# Reshaping a minibinder against a flavodoxin-like domain

The surface that the binder covered lay on a flavodoxin-like domain-containing protein from Dethiobacter alkaliphilus. It combined a helix rich in phenylalanine, isoleucine and valine with neighboring loops offering backbone groups and lysines. The binder was a small helical protein of 66 residues.

Target sequence: MKTLIVYGSKHGCTEKCVGILKEKMSGEAVAVNLEKEQSPDLEGFSAVVIGSPVYAGQIKKPVAAFIQSQLDALQQKRVGLFLVGGNLEQMETQMNTAFPESLRKHALATEHFGYAYDFKKLNFFERKIIQVIGKVNNNQENIETGNIEKMADAIR

Starting binder: GPTIIEAAYEILKDYLDPDSELFKRLVKKLEKMEEEDLLNKLRKEYNKKGPPFDLVVNLIYEVLKN

Co-folded model of the target and the binder:
């Protein structure tokens, strides 16, 4: 079993979740951040896990483009789907918006991996907003390790 | 430094396609807001029980989407 993990990330939470997923996989796993590099050919992989943080109800553009370009090929693979962050009270709606119905129906698992808030990684404009609302001065992390384990189990 | 309105606009622009219908809709709502009104809504949304705040763009989205 060789697994490709394809994701997008601007902040490190998604990358941390992918690291945990790799630790839970028993076989070879290759992780690709589409913000930094192109995805390899899918031919060498029996499983593909696809994920993204949620930005204003949407997944990252490179991840969406990957899905569109590979949709037919993905139907021939074991597929897992995940999201990070967003509106956790609307998880099902976010999954339905994020991923095409045909892919969601094909997927062996669809999971939310949690979120992290890293105050040190805010850009100038984000810091301005946080400063004026005046409430959060510490990092927060809520990684859903159980959901990551469910993904790893489903993809095996 | 930038106003809260200007900061929100730049954050939306950093995360969303400026040609998308979503971006255009959110910016129109933002343009109709006063600085103090946006600040109060951001504070209120940030303090709600419920989904945790993970990214500032998602907080802005929650304030503007309705």
């Amino acid at each position: 079993m060789k697994t490709l993990i394809v994701y997008g990330s601007k902040h490190g939470c998604t990358e941390k979740c992918v690291g945990i997923l790799k630790e839970k996989m028993s076989g070879e796993a290759v992780a690709v951040n589409l913000e930094k590099e192109q995805s390899p050919d899918l031919e060498g992989f029996s499983a593909v896990v696809i994920g993204s943080p949620v930005y204003a109800g949407q997944i990252k553009k490179p991840v969406a483009a990957f899905i569109q370009s590979q949709l037919d090929a993905l139907q021939q693979k074991r597929v897992g789907l995940f999201l990070v962050g967003g509106n956790l009270e609307q998880m099902e709606t976010q999954m339905n918006t994020a991923f095409p119905e045909s892919l969601r129906k094909h997927a062996l698992a669809t999971e939310h991996f949690g979120y992290a808030y890293d105050f040190k990684k805010l850009n100038f404009f984000e810091r301005k907003i946080i400063q004026v609302i005046g409430k959060v001065n510490n990092n927060q992390e809520n990684i859903e390790t159980g959901n990551i384990e469910k993904m790893a189990d489903a993809i095996r | 430094g930038p106003t809260i309105i200007e900061a929100a606009y730049e954050i939306l622009k950093d995360y969303l396609d400026p040609d998308s219908e979503l971006f255009k809709r959110l910016v129109k709502k933002l343009e109709k807001m006063e600085e103090e009104d946006l600040l109060n809504k951001l504070r209120k949304e940030y303090n709600k029980k419920g989904p945790p705040f993970d990214l500032v763009v998602n907080l802005i989205y929650e304030v503007l989407k309705n």

Every structure and binding outcome here came from computation, and none was measured. Each round placed several replacements on the working design, the best so far, and compared the result with it. Residues belong to the binder unless labeled as the target's.

## Round 1: tyrosine 46 to phenylalanine, proline 52 to isoleucine

Carrying Phe46 and Ile52, the binder was predicted to be much weaker than the working design, and it found no reliable pose. Tyr46, in helix 3, had rested against target Ile133 and Lys135, while loop residue Pro52 only grazed the target. Losing the tyrosine hydroxyl or proline's rigidity might have mattered, and the starting sequence stayed.

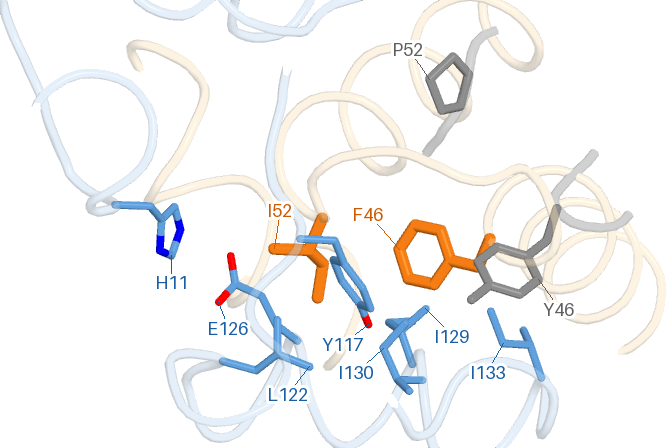
Phe46 and Ile52 laid onto the earlier pose near target Tyr117, Ile130 and Ile133, with old side chains gray, new ones orange and target residues blue. The close-ups each come from a single predicted structure, whose polar contacts are dashed; some don't hold up in repeat predictions, and the text doesn't count them.

## Round 2: leucine 42 to tyrosine, aspartate 54 to serine

This pair was evaluated for its effect on binding, and the prediction was strongly unfavorable, with no dependable placement. Leu42 in helix 3 had met target Ile129, where a larger, more polar ring might fit poorly. Loop residue Asp54 had touched target Gly85 and Tyr115 and hydrogen-bonded to the backbone of target Gly86. Neither replacement was kept.

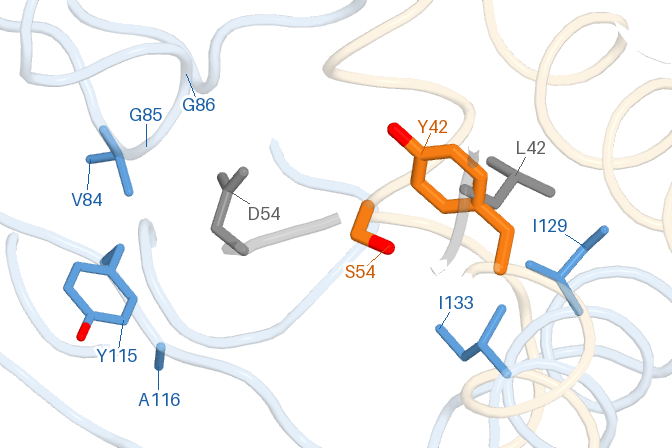
Ser54 and Tyr42 laid onto the earlier pose near target Gly86, Tyr115 and Ile129.

## Round 3: leucine 39 to tyrosine, tyrosine 46 to asparagine, aspartate 54 to leucine, tyrosine 61 to leucine

Per the model, these replacements probably impaired recognition severely, and they were dropped. Tyr39 still met target Val132, and Leu61 in helix 4 added target Tyr55 to its contact with target Ala56. However, the short Asn46 lost target Lys135, and Leu54 could not make aspartate's hydrogen bond.

The pose also shifted, pulling Leu16 off target Ala56 and Leu22 off target Gln58, and breaking the salt bridge from Asp17 to target Lys61. New packing on the target's helix apparently did not compensate.

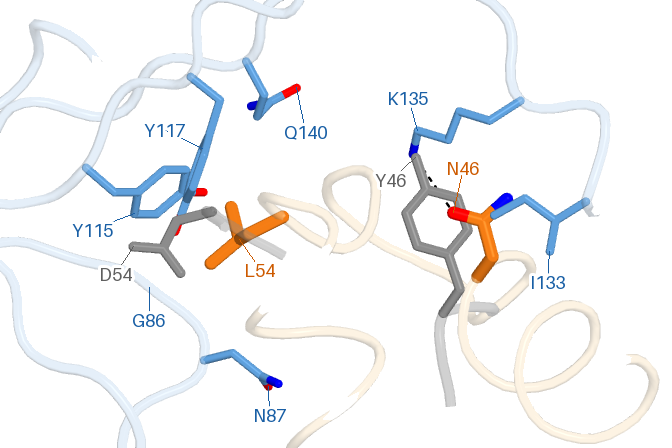
Leu54 and Asn46 near target Gly86, Tyr115, Ile133 and Lys135.

## Round 4: leucine 39 to phenylalanine, leucine 42 to methionine, asparagine 47 to methionine, glutamate 62 to aspartate

What this variant did to predicted binding was reduce it sharply, leaving the pose uncertain, and it was discarded. Leu39 and Leu42 had covered target Val132 and Ile129, whereas Asn47 only skimmed target Lys135. The new side chains stayed hydrophobic at 39 and 42 but differed in shape, and the shorter Asp62 might have missed glutamate's hydrogen bond to target Asn87.

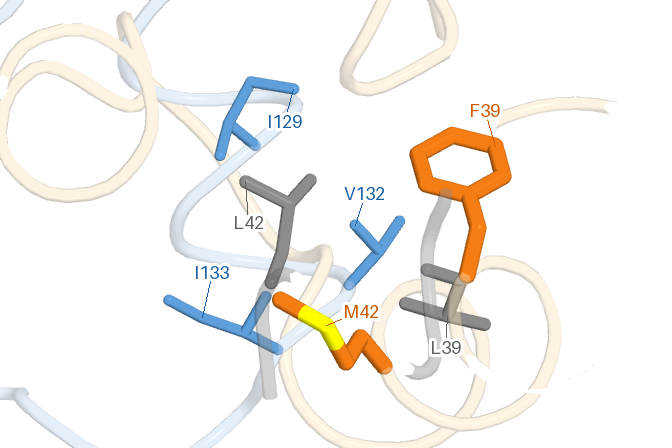
Phe39 and Met42 laid onto the earlier pose near target Ile129, Val132 and Ile133.

## Round 5: isoleucine 4 to glutamine, glutamate 10 to glutamine, leucine 16 to isoleucine, arginine 43 to lysine

With these replacements, the binder was probably far weaker, and the model could not place it reliably. Ile4, Glu10 and Leu16 had lain against target Val132, Phe125 and Ala56, respectively. Arg43 had both covered target Ile133 and hydrogen-bonded to the backbone of target Val132. Glutamine is less suited to a hydrophobic patch than isoleucine, and lysine lacks arginine's broad hydrogen-bonding head, so either could have contributed. The working design stood.

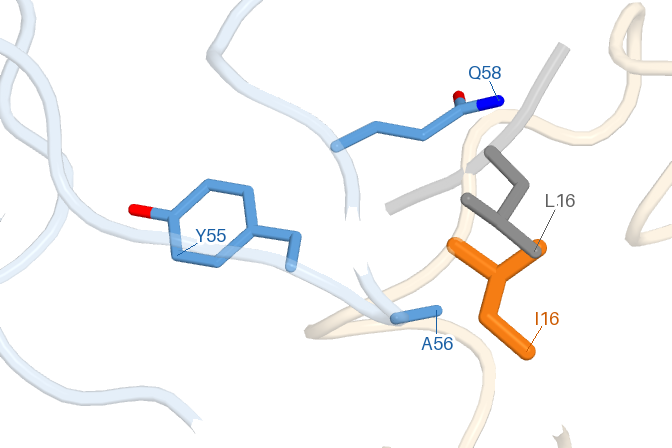
Ile16 laid onto the earlier pose near target Tyr55, Ala56 and Gln58.

## Round 6: isoleucine 4 to methionine, isoleucine 11 to valine, tyrosine 46 to leucine, tyrosine 61 to aspartate

The computed call on this set was strongly unfavorable, with no trustworthy pose, and it was set aside. Ile11 in helix 1 had sat against target Phe125 and Glu126. Its replacement and Met4 were chemically mild. Removing the rings that covered target Ile133 and Ala56, and putting a charge at 61, seemed likelier causes.

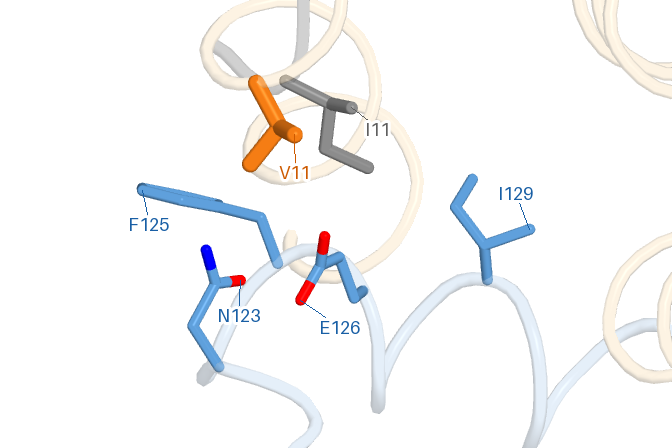
Val11 laid onto the earlier pose near target Phe125, Glu126 and Ile129.

## Round 7: alanine 7 to glutamine, proline 51 to phenylalanine

In the model, Gln7 with Phe51 probably impaired recognition, and the pair was not kept. Ala7 in helix 1 had nestled against target Phe125, Lys128 and Ile129, but glutamine retained only Phe125. Pro2 lost its hold on target Phe124 and Lys128, and Ile4 moved from target Val132 to Ile129. Phe51 found no lasting partner. A small side chain at 7 may have let the two helices approach closely.

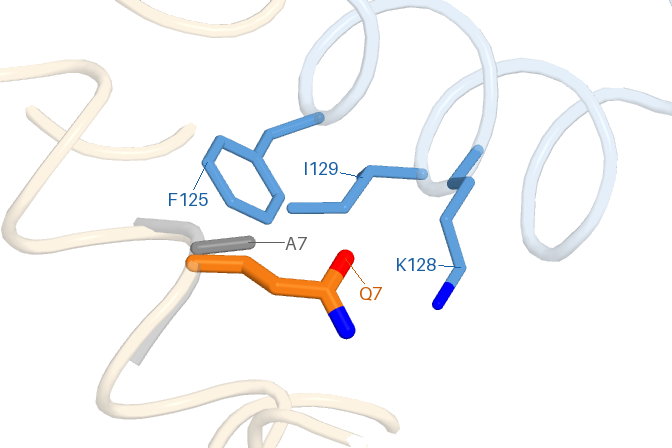
Gln7 beside target Phe125, Lys128 and Ile129.

## Round 8: glutamate 10 to phenylalanine, tyrosine 61 to tryptophan

These larger aromatics reduced predicted binding greatly and left no convincing pose. Glu10 had leaned on target Phe125, and Tyr61 on target Ala56. Bigger rings can bury more surface, but here one or both may have lacked room. Both were discarded.

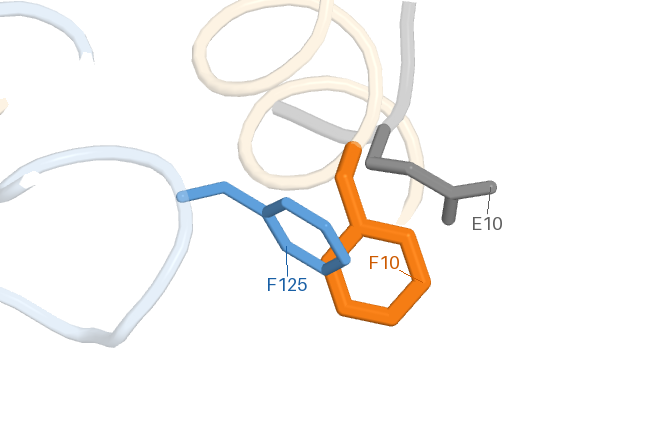
Phe10 laid onto the earlier pose beside target Phe125.

## Round 9: tyrosine 15 to aspartate, tyrosine 46 to phenylalanine, glycine 50 to histidine, tyrosine 61 to isoleucine

Carrying this set, the binder was expected to be much weaker, and its position was unresolved. Tyr15 in helix 1 had pressed against target Lys10 and Tyr55 while hydrogen-bonding to target His11 and Glu126. Aspartate would remove that ring and bring a negative charge near the target's glutamate. That was a plausible cause, though two other tyrosines also changed, as did Gly50, which had no steady contact. Nothing was carried forward.

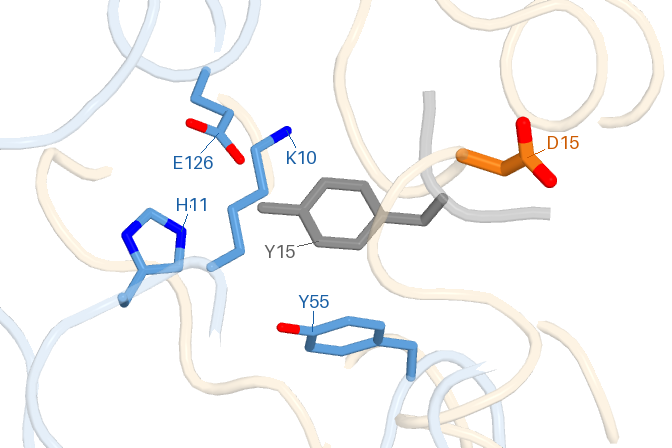
Asp15 laid onto the earlier pose near target Lys10, His11, Tyr55 and Glu126.

## Round 10: tyrosine 46 to isoleucine, asparagine 58 to tryptophan

Evaluated for binding, Ile46 with Trp58 drew a very unfavorable prediction and no reliable pose. Asn58 in helix 4 had hydrogen-bonded to the backbone of target Val54 and Ala56, a job suited to a compact amide and probably not to a bulky indole. Isoleucine also lacked tyrosine's reach toward target Lys135. The working design was unchanged.

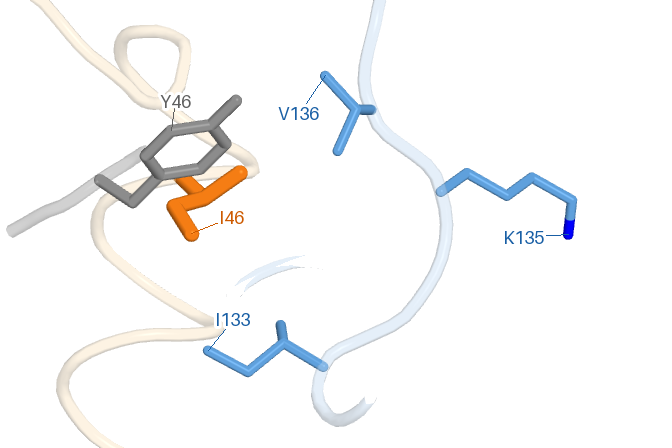
Ile46 near target Ile133, Lys135 and Val136.

## Round 11: leucine 16 to tyrosine, leucine 22 to phenylalanine

Per the model, Tyr16 with Phe22 probably damaged recognition badly, so neither stayed. In its loop, Tyr16 kept leucine's contact with target Ala56 and added a hydrogen bond to that residue's backbone. Phe22 in helix 2 only brushed target Gln58, which leucine had packed against. These modest differences did not explain so large a drop.

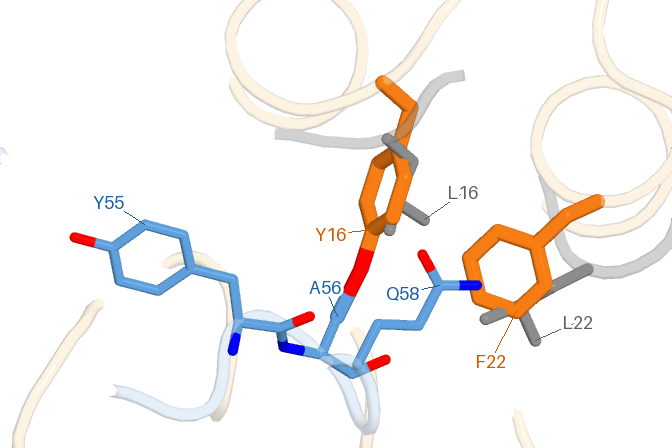
Tyr16 and Phe22 near target Tyr55, Ala56 and Gln58.

## Round 12: glycine 1 to serine, isoleucine 11 to valine, proline 52 to isoleucine, phenylalanine 53 to glycine

What this variant did to predicted binding was improve it, and it became the working design. Val11 preserved the contacts with target Phe125 and Glu126, while Ser1, Ile52 and Gly53 touched the target lightly or not steadily. Tyr15 gained packing on target Glu126, and Leu42 lost target Ile129. Asp14 gained a hydrogen bond to target Asn123 but came close to the like charge of target Glu126.

A more flexible loop might have helped, though no replacement was isolated. Val11 and Ile52 had both appeared in much weaker predictions, showing how a combination can hide a tolerable change.

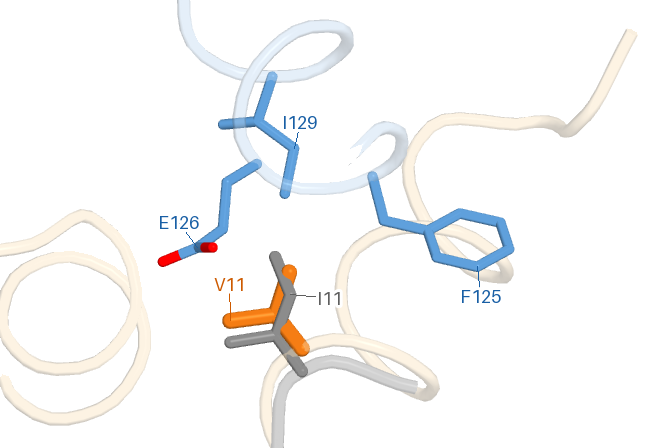
Val11 beside target Phe125, Glu126 and Ile129.

## Round 13: aspartate 14 to glutamate, leucine 22 to valine

Carrying Glu14 and Val22, the binder was probably stronger, and both were adopted. Glu14 in helix 1 kept the salt bridge to target Lys10 and now packed against it too. It gave up the hydrogen bond to target Asn123 but no longer sat near target Glu126, suggesting that the longer side chain placed its charge better. Val22 still met target Gln58, and Leu16 gained target Tyr55.

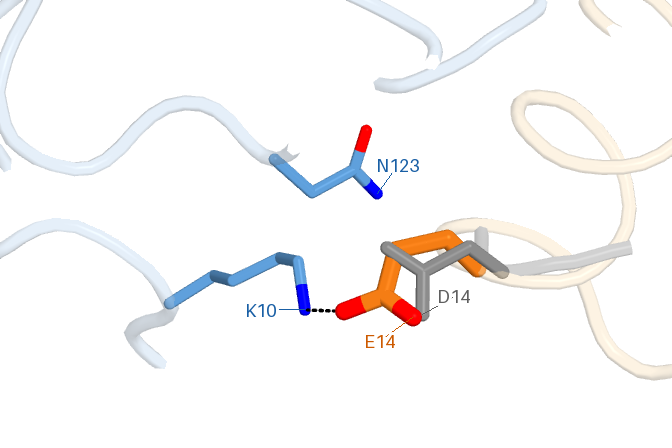
Glu14 near target Lys10 and Asn123.

## Round 14: proline 2 to glutamate, aspartate 54 to glutamine

The computed verdict on Glu2 with Gln54 was strongly unfavorable, with no secure pose, and both were dropped. Pro2 had lain against target Phe124 and Phe125, an aromatic patch ill suited to a charge, with its backbone hydrogen-bonded to target Lys128. Asp54 by now touched target Tyr117, formed a salt bridge with target Lys135 and hydrogen-bonded to target Gln140. Neutral glutamine could not keep that salt bridge, though its share of the loss was unknown.

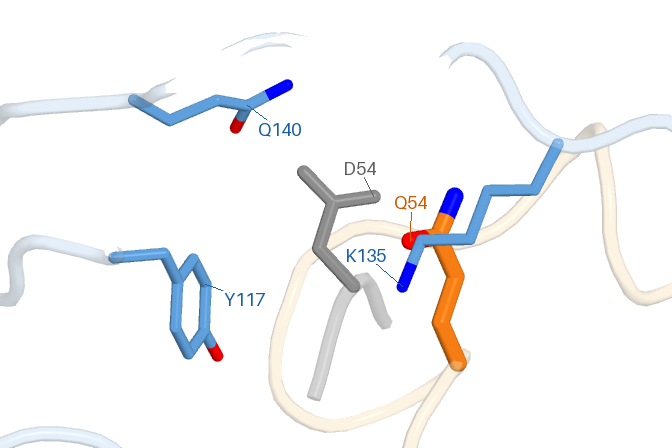
Gln54 laid onto the earlier pose near target Tyr117, Lys135 and Gln140.

## Round 15: isoleucine 4 to tryptophan, valine 11 to asparagine, leucine 39 to isoleucine, glycine 53 to glutamine

According to the model, this set probably impaired recognition greatly, and no pose was dependable. Ile4 had touched target Lys128 and Val132, Leu39 had covered target Val132 and Ile133, and the backbone of Gly53 had hydrogen-bonded to target Lys135. Added bulk at 4 or 53, or a polar Asn11 against target Phe125, could have upset the fit. The working design remained.

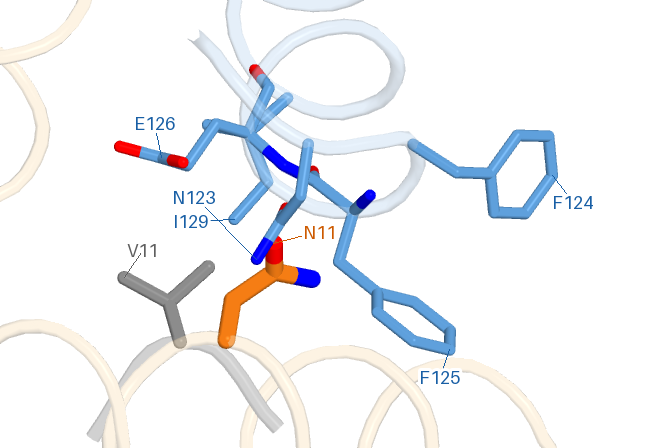
Asn11 laid onto the earlier pose near target Phe125, Glu126 and Ile129.

## Round 16: aspartate 54 to glycine, leucine 55 to serine

Relative to the working design, Gly54 with Ser55 improved predicted binding, and both were carried forward. The loop surrendered aspartate's salt bridge and hydrogen bond, along with leucine's packing on target Tyr55 and Tyr117. Lys65 also lost its hydrogen bond to target Gln90.

Helix 3, however, gained: Arg43 hydrogen-bonded to the backbone of target Ile133, Tyr46 reached target Ile130, and Asn47 hydrogen-bonded to target Lys135. Trimming the loop's side chains may have let that helix settle closer. Evidently the Asp54 salt bridge was dispensable in this setting.

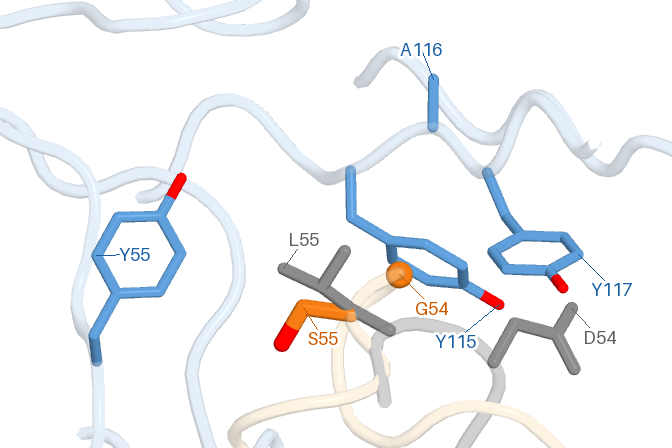
Gly54 and Ser55 near target Tyr55, Tyr115 and Tyr117, with the old binder laid onto the new pose.

## Round 17: leucine 42 to methionine, lysine 65 to tyrosine

With Met42 and Tyr65, the binder was predicted to be weaker, and the pair was rejected. Met42 packed against target Ile129, which leucine had only grazed, and Ser55 gained target Tyr55. Tyr65 in helix 4 lost lysine's faint contacts with target Asn87 and Gln90. The contacts offered no clear reason for the decline.

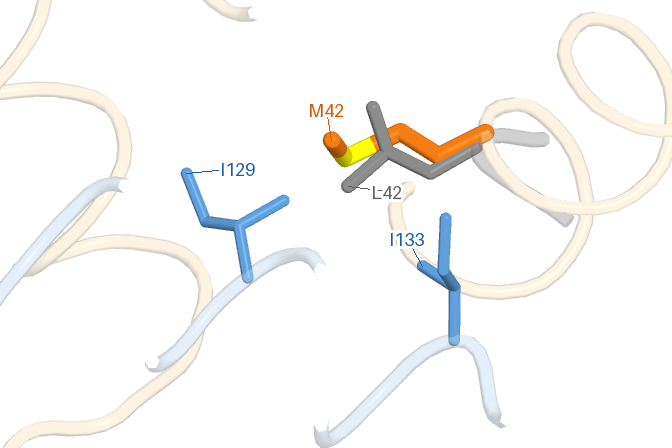
Met42 near target Ile129 and Ile133.

## Round 18: glutamate 14 to glutamine, glutamate 62 to aspartate

Gln14 with Asp62 was assessed for binding, and the prediction was unfavorable, so neither was kept. Uncharged Gln14 lost the packing and salt bridge with target Lys10, and the shorter Asp62 lost the hydrogen bond to target Asn87. The salt bridge from Lys49 to target Glu89 also disappeared. Both charge and reach seemed relevant, though their effects could not be separated.

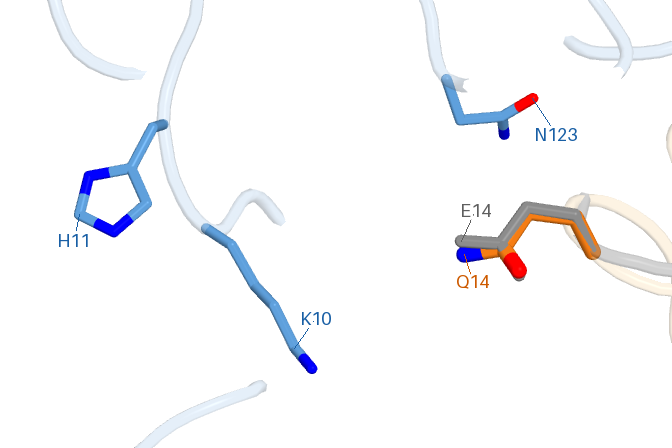
Gln14 near target Lys10, His11 and Asn123.

## Round 19: valine 22 to asparagine, proline 51 to leucine

Per the model, Asn22 with Leu51 probably left recognition about as it was, and the working design stayed. Asn22 still met target Gln58 and added a hydrogen bond to the backbone of target Ala56, while Leu51 retained proline's contact with target Tyr117. Ala7 gained target Lys128 and Glu14 bonded to target His11, but helix 3 loosened on target Ile130 and Ile133. Gains and losses may have canceled.

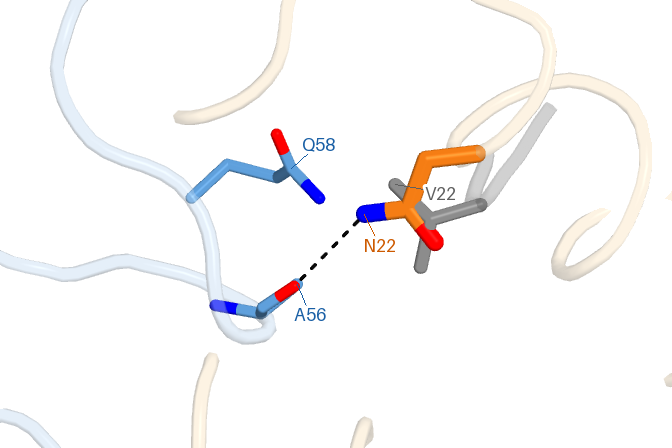
Asn22 near target Ala56 and Gln58.

## The resulting design

The best design came from round 16 and combined Ser1, Val11, Glu14, Val22, Ile52, Gly53, Gly54 and Ser55. It was predicted to bind far better than the starting sequence, with a confidently modeled interface.

Final binder: SPTIIEAAYEVLKEYLDPDSEVFKRLVKKLEKMEEEDLLNKLRKEYNKKGPIGGSVVNLIYEVLKN

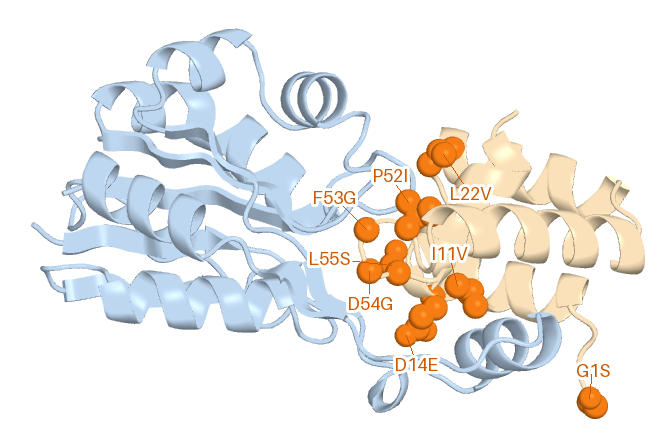
The whole final complex, with the target pale blue, the binder pale orange and side chains that differ from the start as orange spheres.

## What this target wanted from a binder

The predictions favored compact hydrophobic side chains against the target's helix. Pro2, Ala7 and Val11 surrounded target Phe125, while Ile4, Leu39, Val56 and Ile60 covered the stretch from target Ile129 to Ile133. Arg43 and Tyr46 extended that cover and added hydrogen bonds.

At the target's loops, the favored designs kept Tyr15, Leu16 and Tyr61 against target Tyr55 and Ala56, and the small amide of Asn58 on the backbone. Glu14, Asp17 and Lys49 supplied charges opposite target Lys10, Lys61 and Glu89, and Glu62 had the length to reach target Asn87. Small residues were favored at 53 to 55, where the backbone of Gly53 hydrogen-bonded to that of target Gly86.

The predictions disfavored variants that enlarged closely fitted residues, put polar groups against the hydrophobic helix, or replaced Tyr15, Tyr46 or Tyr61. Because replacements always came in groups, these remained inferences about individual positions. An extra contact alone was no assurance of better predicted binding, and the designs that advanced all carried a smaller side chain somewhere while keeping the main packing intact.